# Mutational analysis of a minibinder against a GIY-YIG nuclease family protein

The target is a GIY-YIG nuclease family protein from Rhodospirillales, possibly a single domain of it. The binder is a helical minibinder of 66 residues.

Target sequence: MTVIYVAKSASLQTWASDVGLTKHIYKVGVSDEAAAAAVVTLNAARHAGRTDWTLVKAQDVADLDEEDALSRLGRKETRVDPLYYPQLKGAGGIFKLKPANAENHFIIESALAGRQRKAKRLTPAEIGLYLIRNALAGDER

Starting binder: SMSLKEIIKEGLIVVQMLPAKAARGFLDYIEYRFKELVARGEADEDLYDLVETLRFNVEQVEKAAQ

Predicted structure:
């Protein structure tokens, strides 16, 4: 069983805001463990120097290469380069989300389904779903 | 004297390490407290988000235990 998951760290989001990135920083990863175990591993390893990782979203997938998934998501959202930010401690899979992109995604989805999406803030579940969908978007080819 | 939001935030960090029955028990407690705050009109959008996130996390712990 393989999962793609989205996690966040409140302390890392605070750091990112303080250094002028954005508070909208998320970890996206692929694991052969259950999503719960993957997050325990992040915290045990102090991924990006943090121990407050929490799971936002997860989806079971067939075989999925992590770098392929992260590269697909990178077409839409910026993968943060740990060489530019030593505080990340070399951690991969960190993305900064542009909230407008996620909102536009759901507006378009609703319009294609014949519905009008009302203006409202994104929920954590919606952010997670958006990120996973874009990490998987290349599968139609 | 932690607020419900603070209790949920701390719980979210550790819930993935709990046995499934303990994770479910914690969620049941949070759901009870959450319903009380909703009934009093004291639940804001952030609390709704935290409760939703906890529900998902407990479901994932239960799934992993199968």
């Amino acid at each position: 069983m393989t999962v793609i998951y989205v996690a966040k760290s409140a302390s890392l989001q605070t750091w990112a805001s303080d250094v002028g990135l954005t508070k909208h920083i998320y970890k996206v990863g692929v694991s052969d463990e259950a999503a719960a175990a993957a997050v325990v591993t992040l915290n045990a390893a102090r991924h990006a120097g943090r121990t407050d990782w929490t799971l936002v979203k997860a989806q079971d997938v067939a075989d999925l290469d992590e770098e392929d998934a992260l590269s697909r998501l990178g077409r839409k959202e910026t993968r943060v380069d740990p060489l530019y930010y030593p505080q990340l401690k070399g951690a991969g899979g960190i993305f900064k989300l542009k909230p407008a992109n996620a909102e536009n995604h759901f507006i378009i989805e609703s319009a294609l389904a014949g519905r009008q999406r009302k203006a409202k803030r994104l929920t954590p579940a919606e952010i997670g779903l958006y990120l996973i969908r874009n990490a998987l978007a290349g599968d139609e080819r | 004297s932690m607020s419900l939001k603070e209790i949920i935030k701390e719980g979210l960090i550790v819930v993935q390490m709990l046995p499934a029955k303990a994770a479910r028990g914690f969620l049941d407690y949070i759901e009870y407290r959450f319903k009380e705050l909703v009934a009093r009109g004291e639940a804001d959008e952030d609390l709704y988000d935290l409760v939703e996130t906890l529900r998902f996390n407990v479901e994932q712990v239960e799934k992993a235990a199968q």

The site centers on a target strand running from T54 to D60. Around it lie the loop from T51 to W53, a helix bearing A36, V39 and V40, and the segment from R121 to P124. The binder faces it with helices 1 and 3.

All structures and binding changes come from computational prediction, with no laboratory measurement. Each round mutates the current lead, initially the starting binder, and is compared with it.

## 1. T53E and F56Q

Binder T53 grazes target L55 and P124, while binder F56 lies against the target strand from L55 to A58. Together, T53E and F56Q are a large predicted loss for binding, and no reliable pose emerges. Removing the aromatic ring is a plausible cause, but the added charge may also contribute.

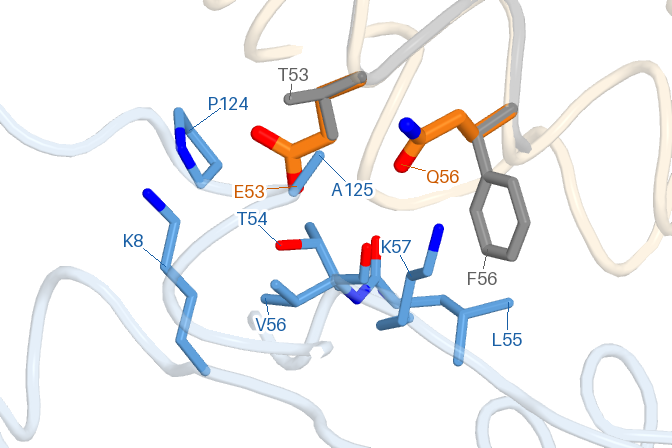
T53E and F56Q overlaid on the earlier pose near target L55, V56, K57 and P124, with old side chains gray, new ones orange and target residues blue. Here and below, any dashes link polar atoms that lie close in one sampled model; the text follows the consensus of the predictions, so the two can differ.

## 2. D49S and Q60E

Binder D49 forms a salt bridge with target R121 and contacts P124, and binder Q60 rests on target L55. The pair likely makes a much looser binder, with no dependable placement. Serine cannot keep the salt bridge, although this round cannot separate the mutations.

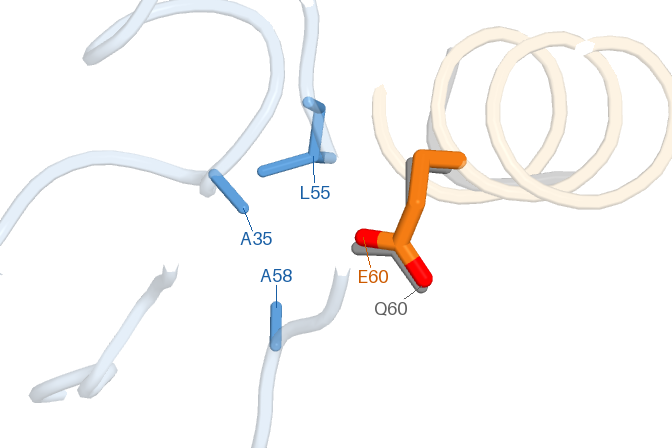
Q60E near target A35, L55 and A58.

## 3. K63N

Binder K63 forms a salt bridge with target D60. The main point about K63N is that it greatly weakens the predicted interaction. The pose becomes uncertain, probably because the short, neutral asparagine cannot replace lysine's reach and charge.

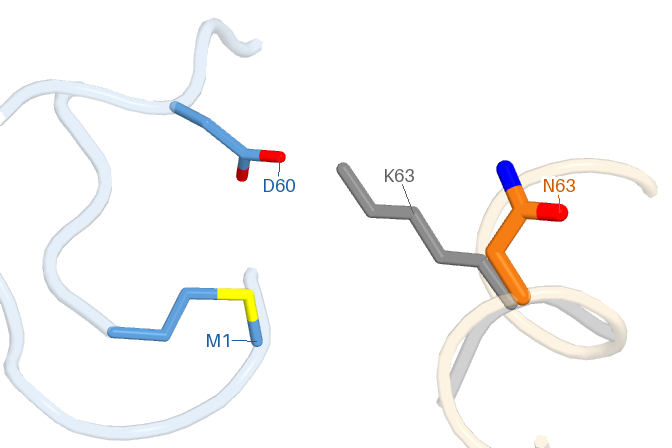
K63N overlaid on the earlier pose near target M1 and D60.

## 4. L12Y

Binder L12 sits against target T54. Relative to the current lead, L12Y is predicted to disfavor complex formation. No clear pose results, and the larger, more rigid tyrosine may fit poorly against the threonine.

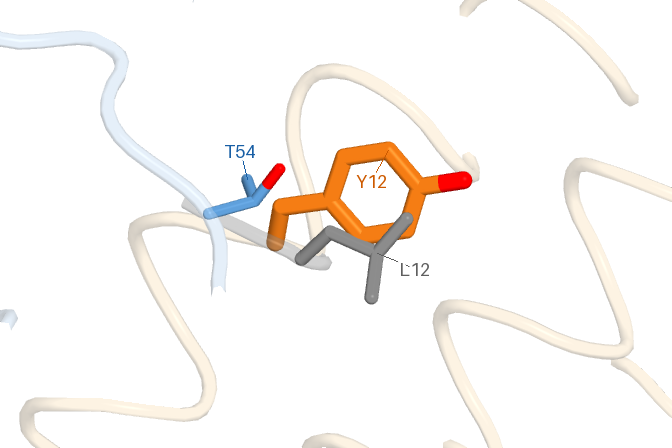
L12Y beside target T54.

## 5. N57I

Binder N57 hydrogen-bonds to the backbone of target L55. N57I is a predicted gain for binding and becomes the current lead.

I57 only brushes target T54 and L55, but binder Q16 gives up its contact with target A36 and now hydrogen-bonds to the backbone of W53 and L55. The benefit appears indirect: removing asparagine may free the strand edge for Q16.

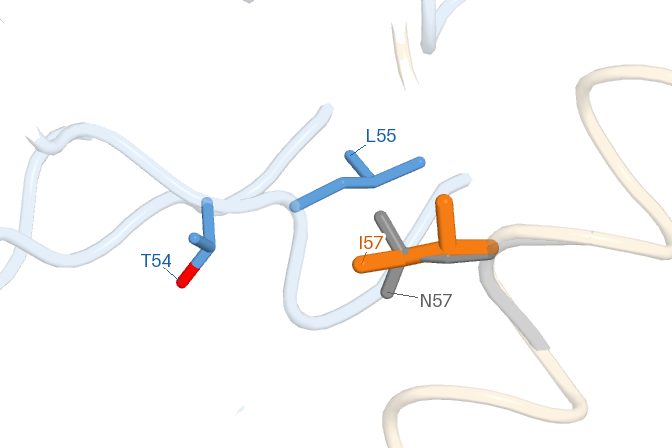
N57I beside target T54 and L55.

## 6. M17G and Q60E

Binder M17 contacts target V40, and binder Q60 lies against target L55. The pair likely makes a tighter binder, and both mutations are carried forward.

G17 is left with little contact to V40, and E60 still rests on L55. These contacts do not explain the gain, and neither mutation can be credited alone. Tolerance of Q60E here points toward D49S as the problem in round 2, though the background differs.

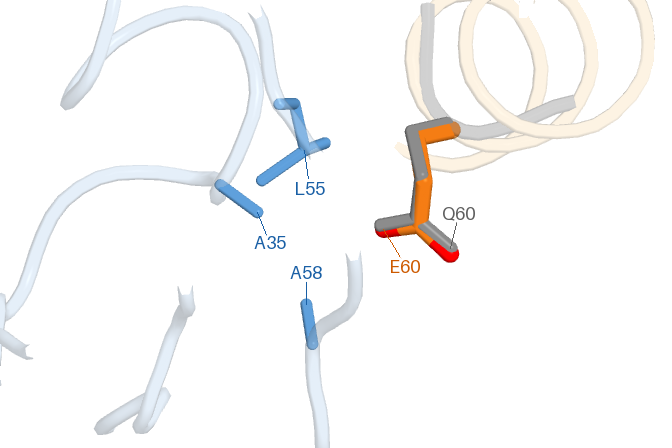
Q60E near target A35, L55 and A58.

## 7. Q16L

Binder Q16 now contacts target V39 and T54 while hydrogen-bonding to the backbone of W53 and L55. Q16L sharply weakens the predicted interaction, leaving no reliable pose. Leucine has no polar side-chain group and so presumably leaves those backbone groups unpaired.

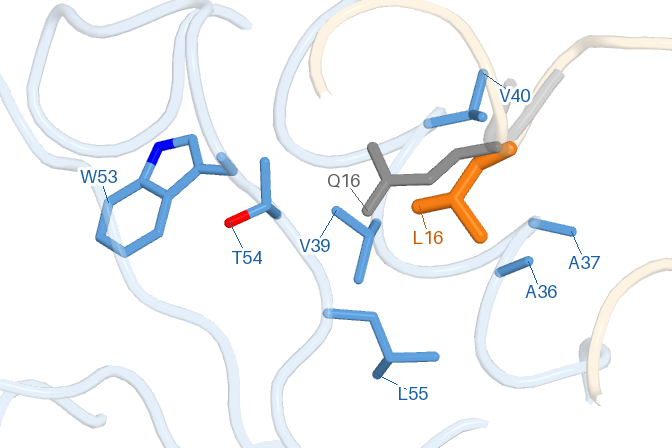
Q16L overlaid on the earlier pose near target V39, W53, T54 and L55.

## 8. I57N

Binder I57 rests on target L55 in the current lead. Restoring asparagine with I57N is predicted to strongly disfavor complex formation.

N57 regains its bond to the L55 backbone, while binder Q16 loses its bonds to W53 and L55 and its contact with T54. This mirrors round 5 and suggests that the positions compete for the strand edge, with Q16 the more useful partner.

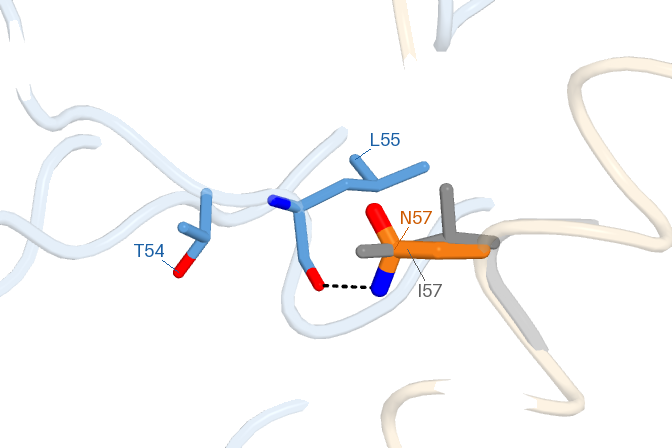
I57N beside target T54 and L55.

## 9. F56I

Binder F56 spans target L55, V56, K57 and A58. F56I is a large predicted loss for binding, and the binder cannot be placed with confidence. Hydrophobicity alone seems insufficient, as the smaller, branched isoleucine probably cannot cover the strand like a flat ring.

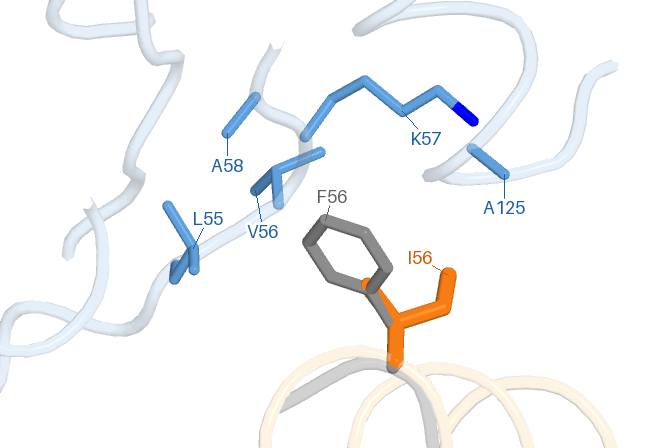
F56I overlaid on the earlier pose near target L55 through A58.

## 10. V61I

Binder V61 makes marginal contact with target A36. V61I likely makes a much looser binder than the current lead. I61 touches A36 just as lightly, so the contacts do not account for the result.

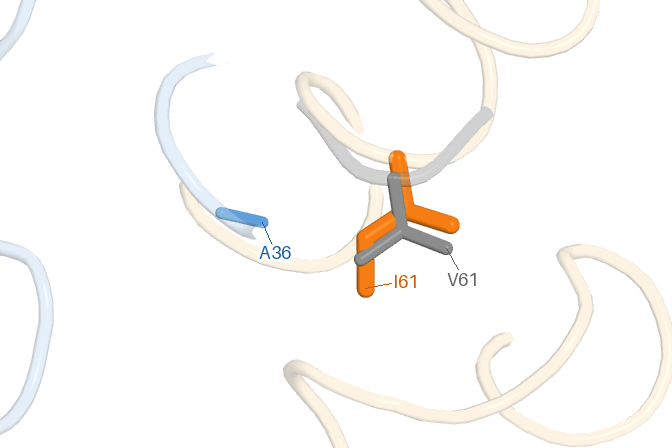
V61I beside target A36.

## 11. E52R

Binder E52 lightly touches target T123 and A125. E52R greatly weakens the modelled interaction, and the pose is unresolved. Such sparse contacts explain little, but reversing the charge may be unfavorable on the side of the site that carries target R121.

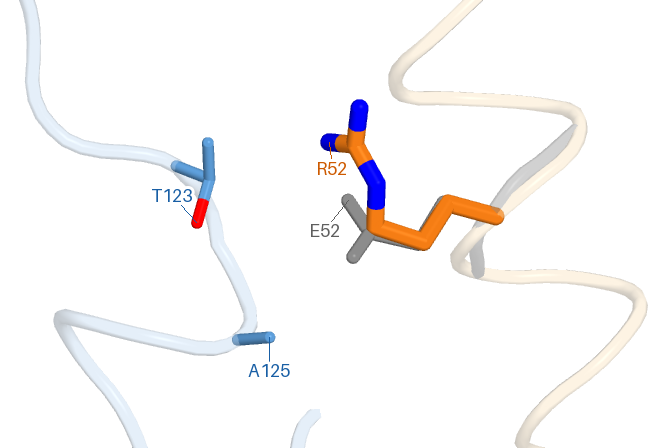
E52R overlaid on the earlier pose near target T123 and A125.

## 12. T53Q

Binder T53 has only glancing contact with target L55 and P124. T53Q is predicted to favor complex formation, and the variant becomes the current lead.

Q53 hydrogen-bonds to target T54 and the L55 backbone, and binder E45 gains a backbone hydrogen bond with target R121. Glutamine's longer, flexible side chain apparently reaches polar groups that threonine cannot.

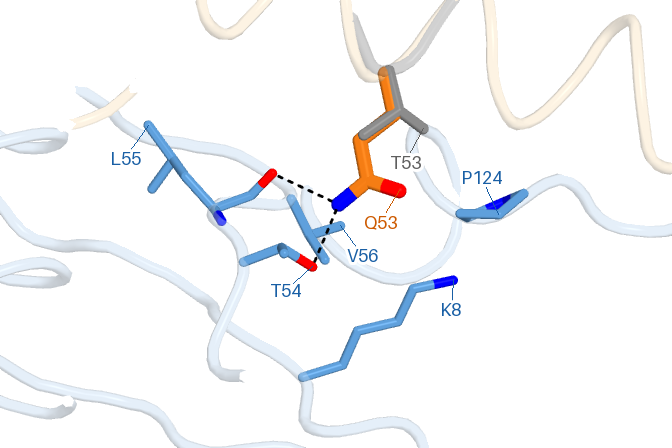
T53Q near target T54, L55 and P124.

## 13. E45S and F56Y

Binder E45 engages target R121 through packing, a salt bridge and a backbone hydrogen bond, and binder F56 covers target L55 to A58. E45S with F56Y is a large predicted loss for binding, with no dependable pose. Either the missing charge or the added ring hydroxyl could be responsible.

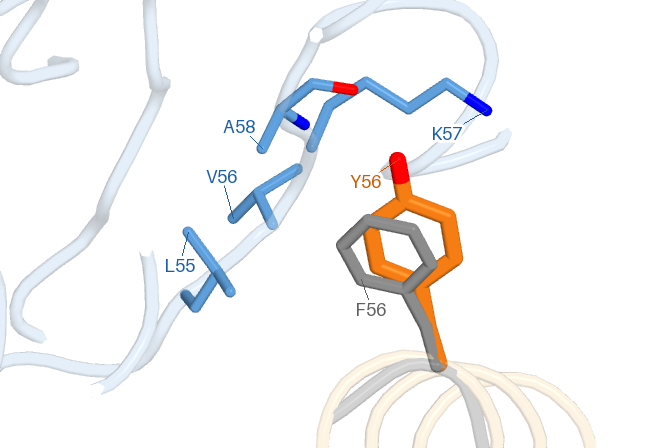
F56Y overlaid on the earlier pose near target L55 through A58.

## 14. I13K and D49Q

Binder I13 lies against target D52, while binder D49 pairs with target R121 and contacts P124. These mutations likely make a far looser binder, and its placement is uncertain. Lysine could in principle pair with D52, but any benefit may be outweighed by losing isoleucine's packing or the D49 charge.

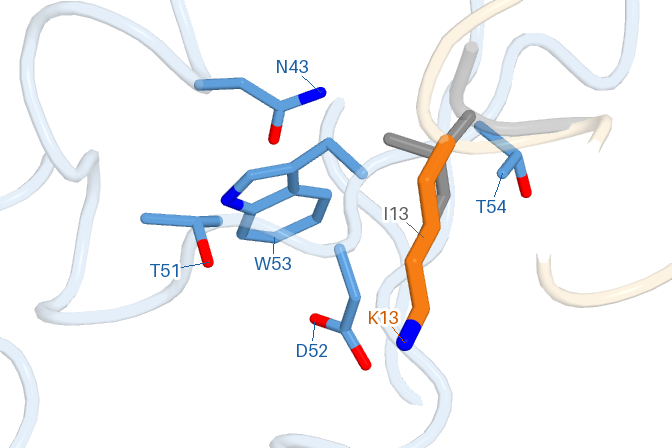
I13K overlaid on the earlier pose near target T51, D52 and W53.

## 15. Q16P

Binder Q16 bonds to the backbone of target W53 and L55 and contacts V39 and T54. Q16P severely weakens the predicted interaction and yields no clear pose. Proline cannot supply those bonds and may also distort helix 1.

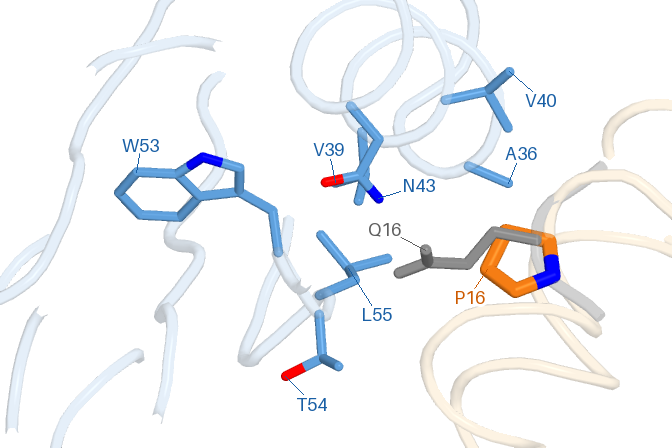
Q16P near target V39, W53, T54 and L55.

## 16. Q16M

This round replaces the same binder glutamine, bonded to the target W53 and L55 backbone, with methionine. Q16M is predicted to strongly disfavor complex formation.

M16 packs against target A36, V39, T54 and L55 but makes no hydrogen bonds. Binder Q53 also loses its bonds to T54 and L55 and picks up contact with P124. As with leucine and proline, a nonpolar side chain appears unable to replace the amide, even with broader packing.

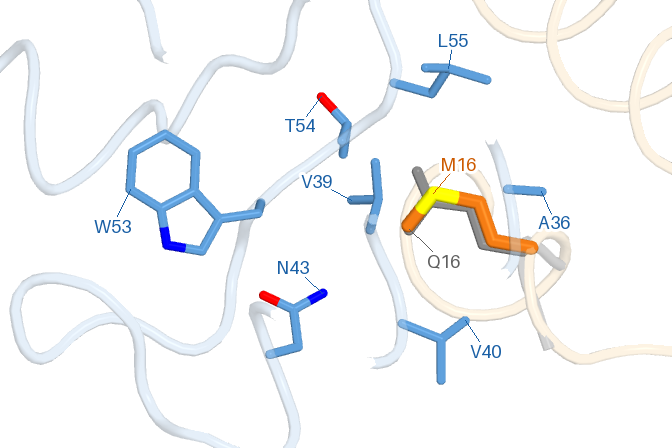
Q16M near target A36, V39, T54 and L55.

## 17. I57P

Binder I57 sits against target L55. I57P is a large predicted loss for binding, without a reliable pose. Proline lacks the backbone NH that a helix needs and probably disrupts helix 3 next to F56.

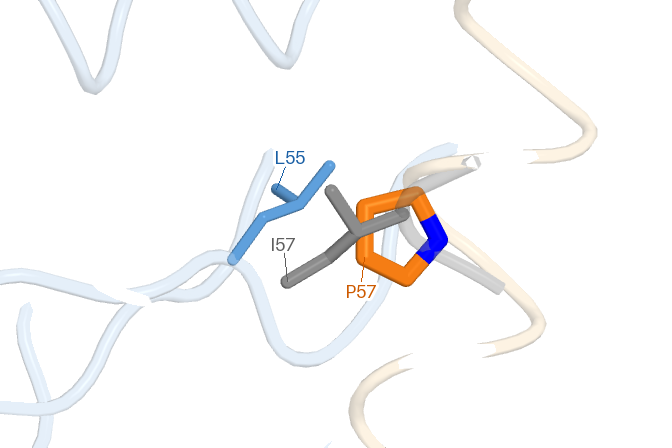
I57P overlaid on the earlier pose beside target L55.

## 18. Q53Y

Binder Q53 hydrogen-bonds to target T54 and the L55 backbone. Q53Y likely makes a much looser binder.

Y53 makes equivalent bonds and adds packing against target K8 and L55. However, binder L12 loses contact with T54, D49 loses contact with P124, and E45 loses its backbone bond with R121. The bulky ring may shift the binder, so that local gains cost contacts elsewhere.

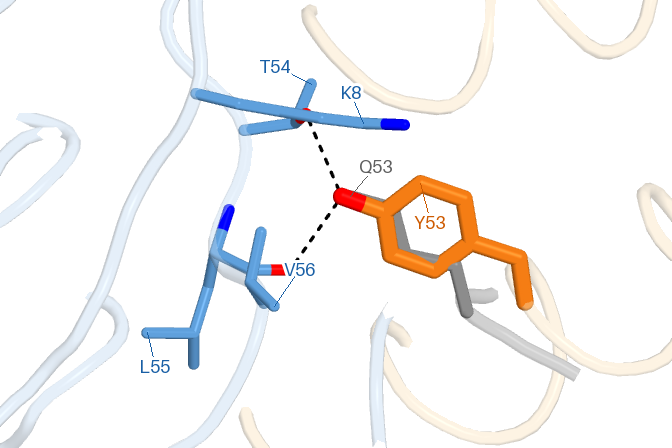
Q53Y near target K8, T54 and L55.

## 19. E45R and F56K

Binder E45 forms a salt bridge and other contacts with target R121, and binder F56 lies along target L55 to A58. The pair greatly weakens the predicted interaction, and no dependable pose remains. The new positive charges would lie near target R121 and K57, and the ring is lost, so either mutation could be the cause.

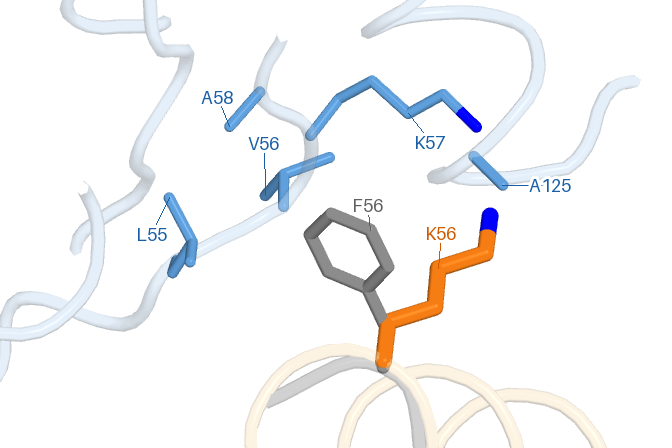
F56K overlaid on the earlier pose near target L55 through A58.

## The best design and what the target favors

The best design is the lead from round 12, carrying M17G, T53Q, N57I and Q60E. It is predicted to bind far better than the starting binder, with a confidently modelled interface.

Final binder: SMSLKEIIKEGLIVVQGLPAKAARGFLDYIEYRFKELVARGEADEDLYDLVEQLRFIVEEVEKAAQ

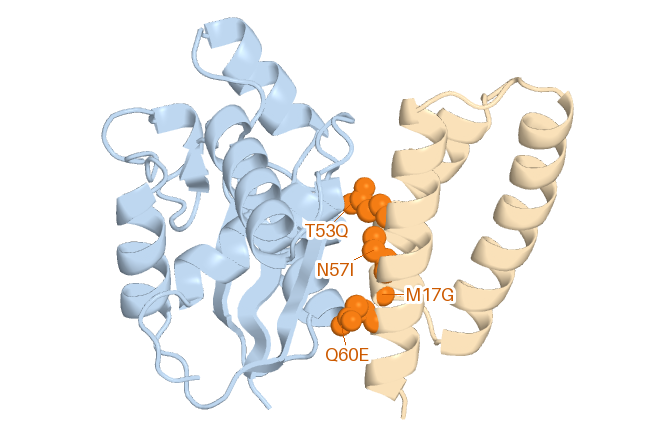
The whole final complex, with the target pale blue, the binder pale orange and side chains that differ from the start as orange spheres.

The predictions favor a binder that pairs with the target's strand edge from W53 to L55, using glutamines at binder positions 16 and 53. Nonpolar packing surrounds them: binder L12 on target T54, I13 on D52, I57 on L55, and F56 across L55 to A58. Isoleucine seems useful at 57 partly because it leaves the backbone available to Q16. Binder G17 and E60 are favored as a pair, with their separate roles unresolved.

Complementary charges flank this center, with binder K63 pairing with target D60, and binder E45 and D49 with target R121. The evidence is direct for K63, whereas the acidic residues were changed only alongside other mutations.

The predictions argue against nonpolar residues at binder position 16, asparagine at 57, proline in the contact helices, tyrosine at 12 or 53, and giving up the F56 ring. They also disfavor E52R and V61I, so a lightly contacting position is not necessarily free to vary.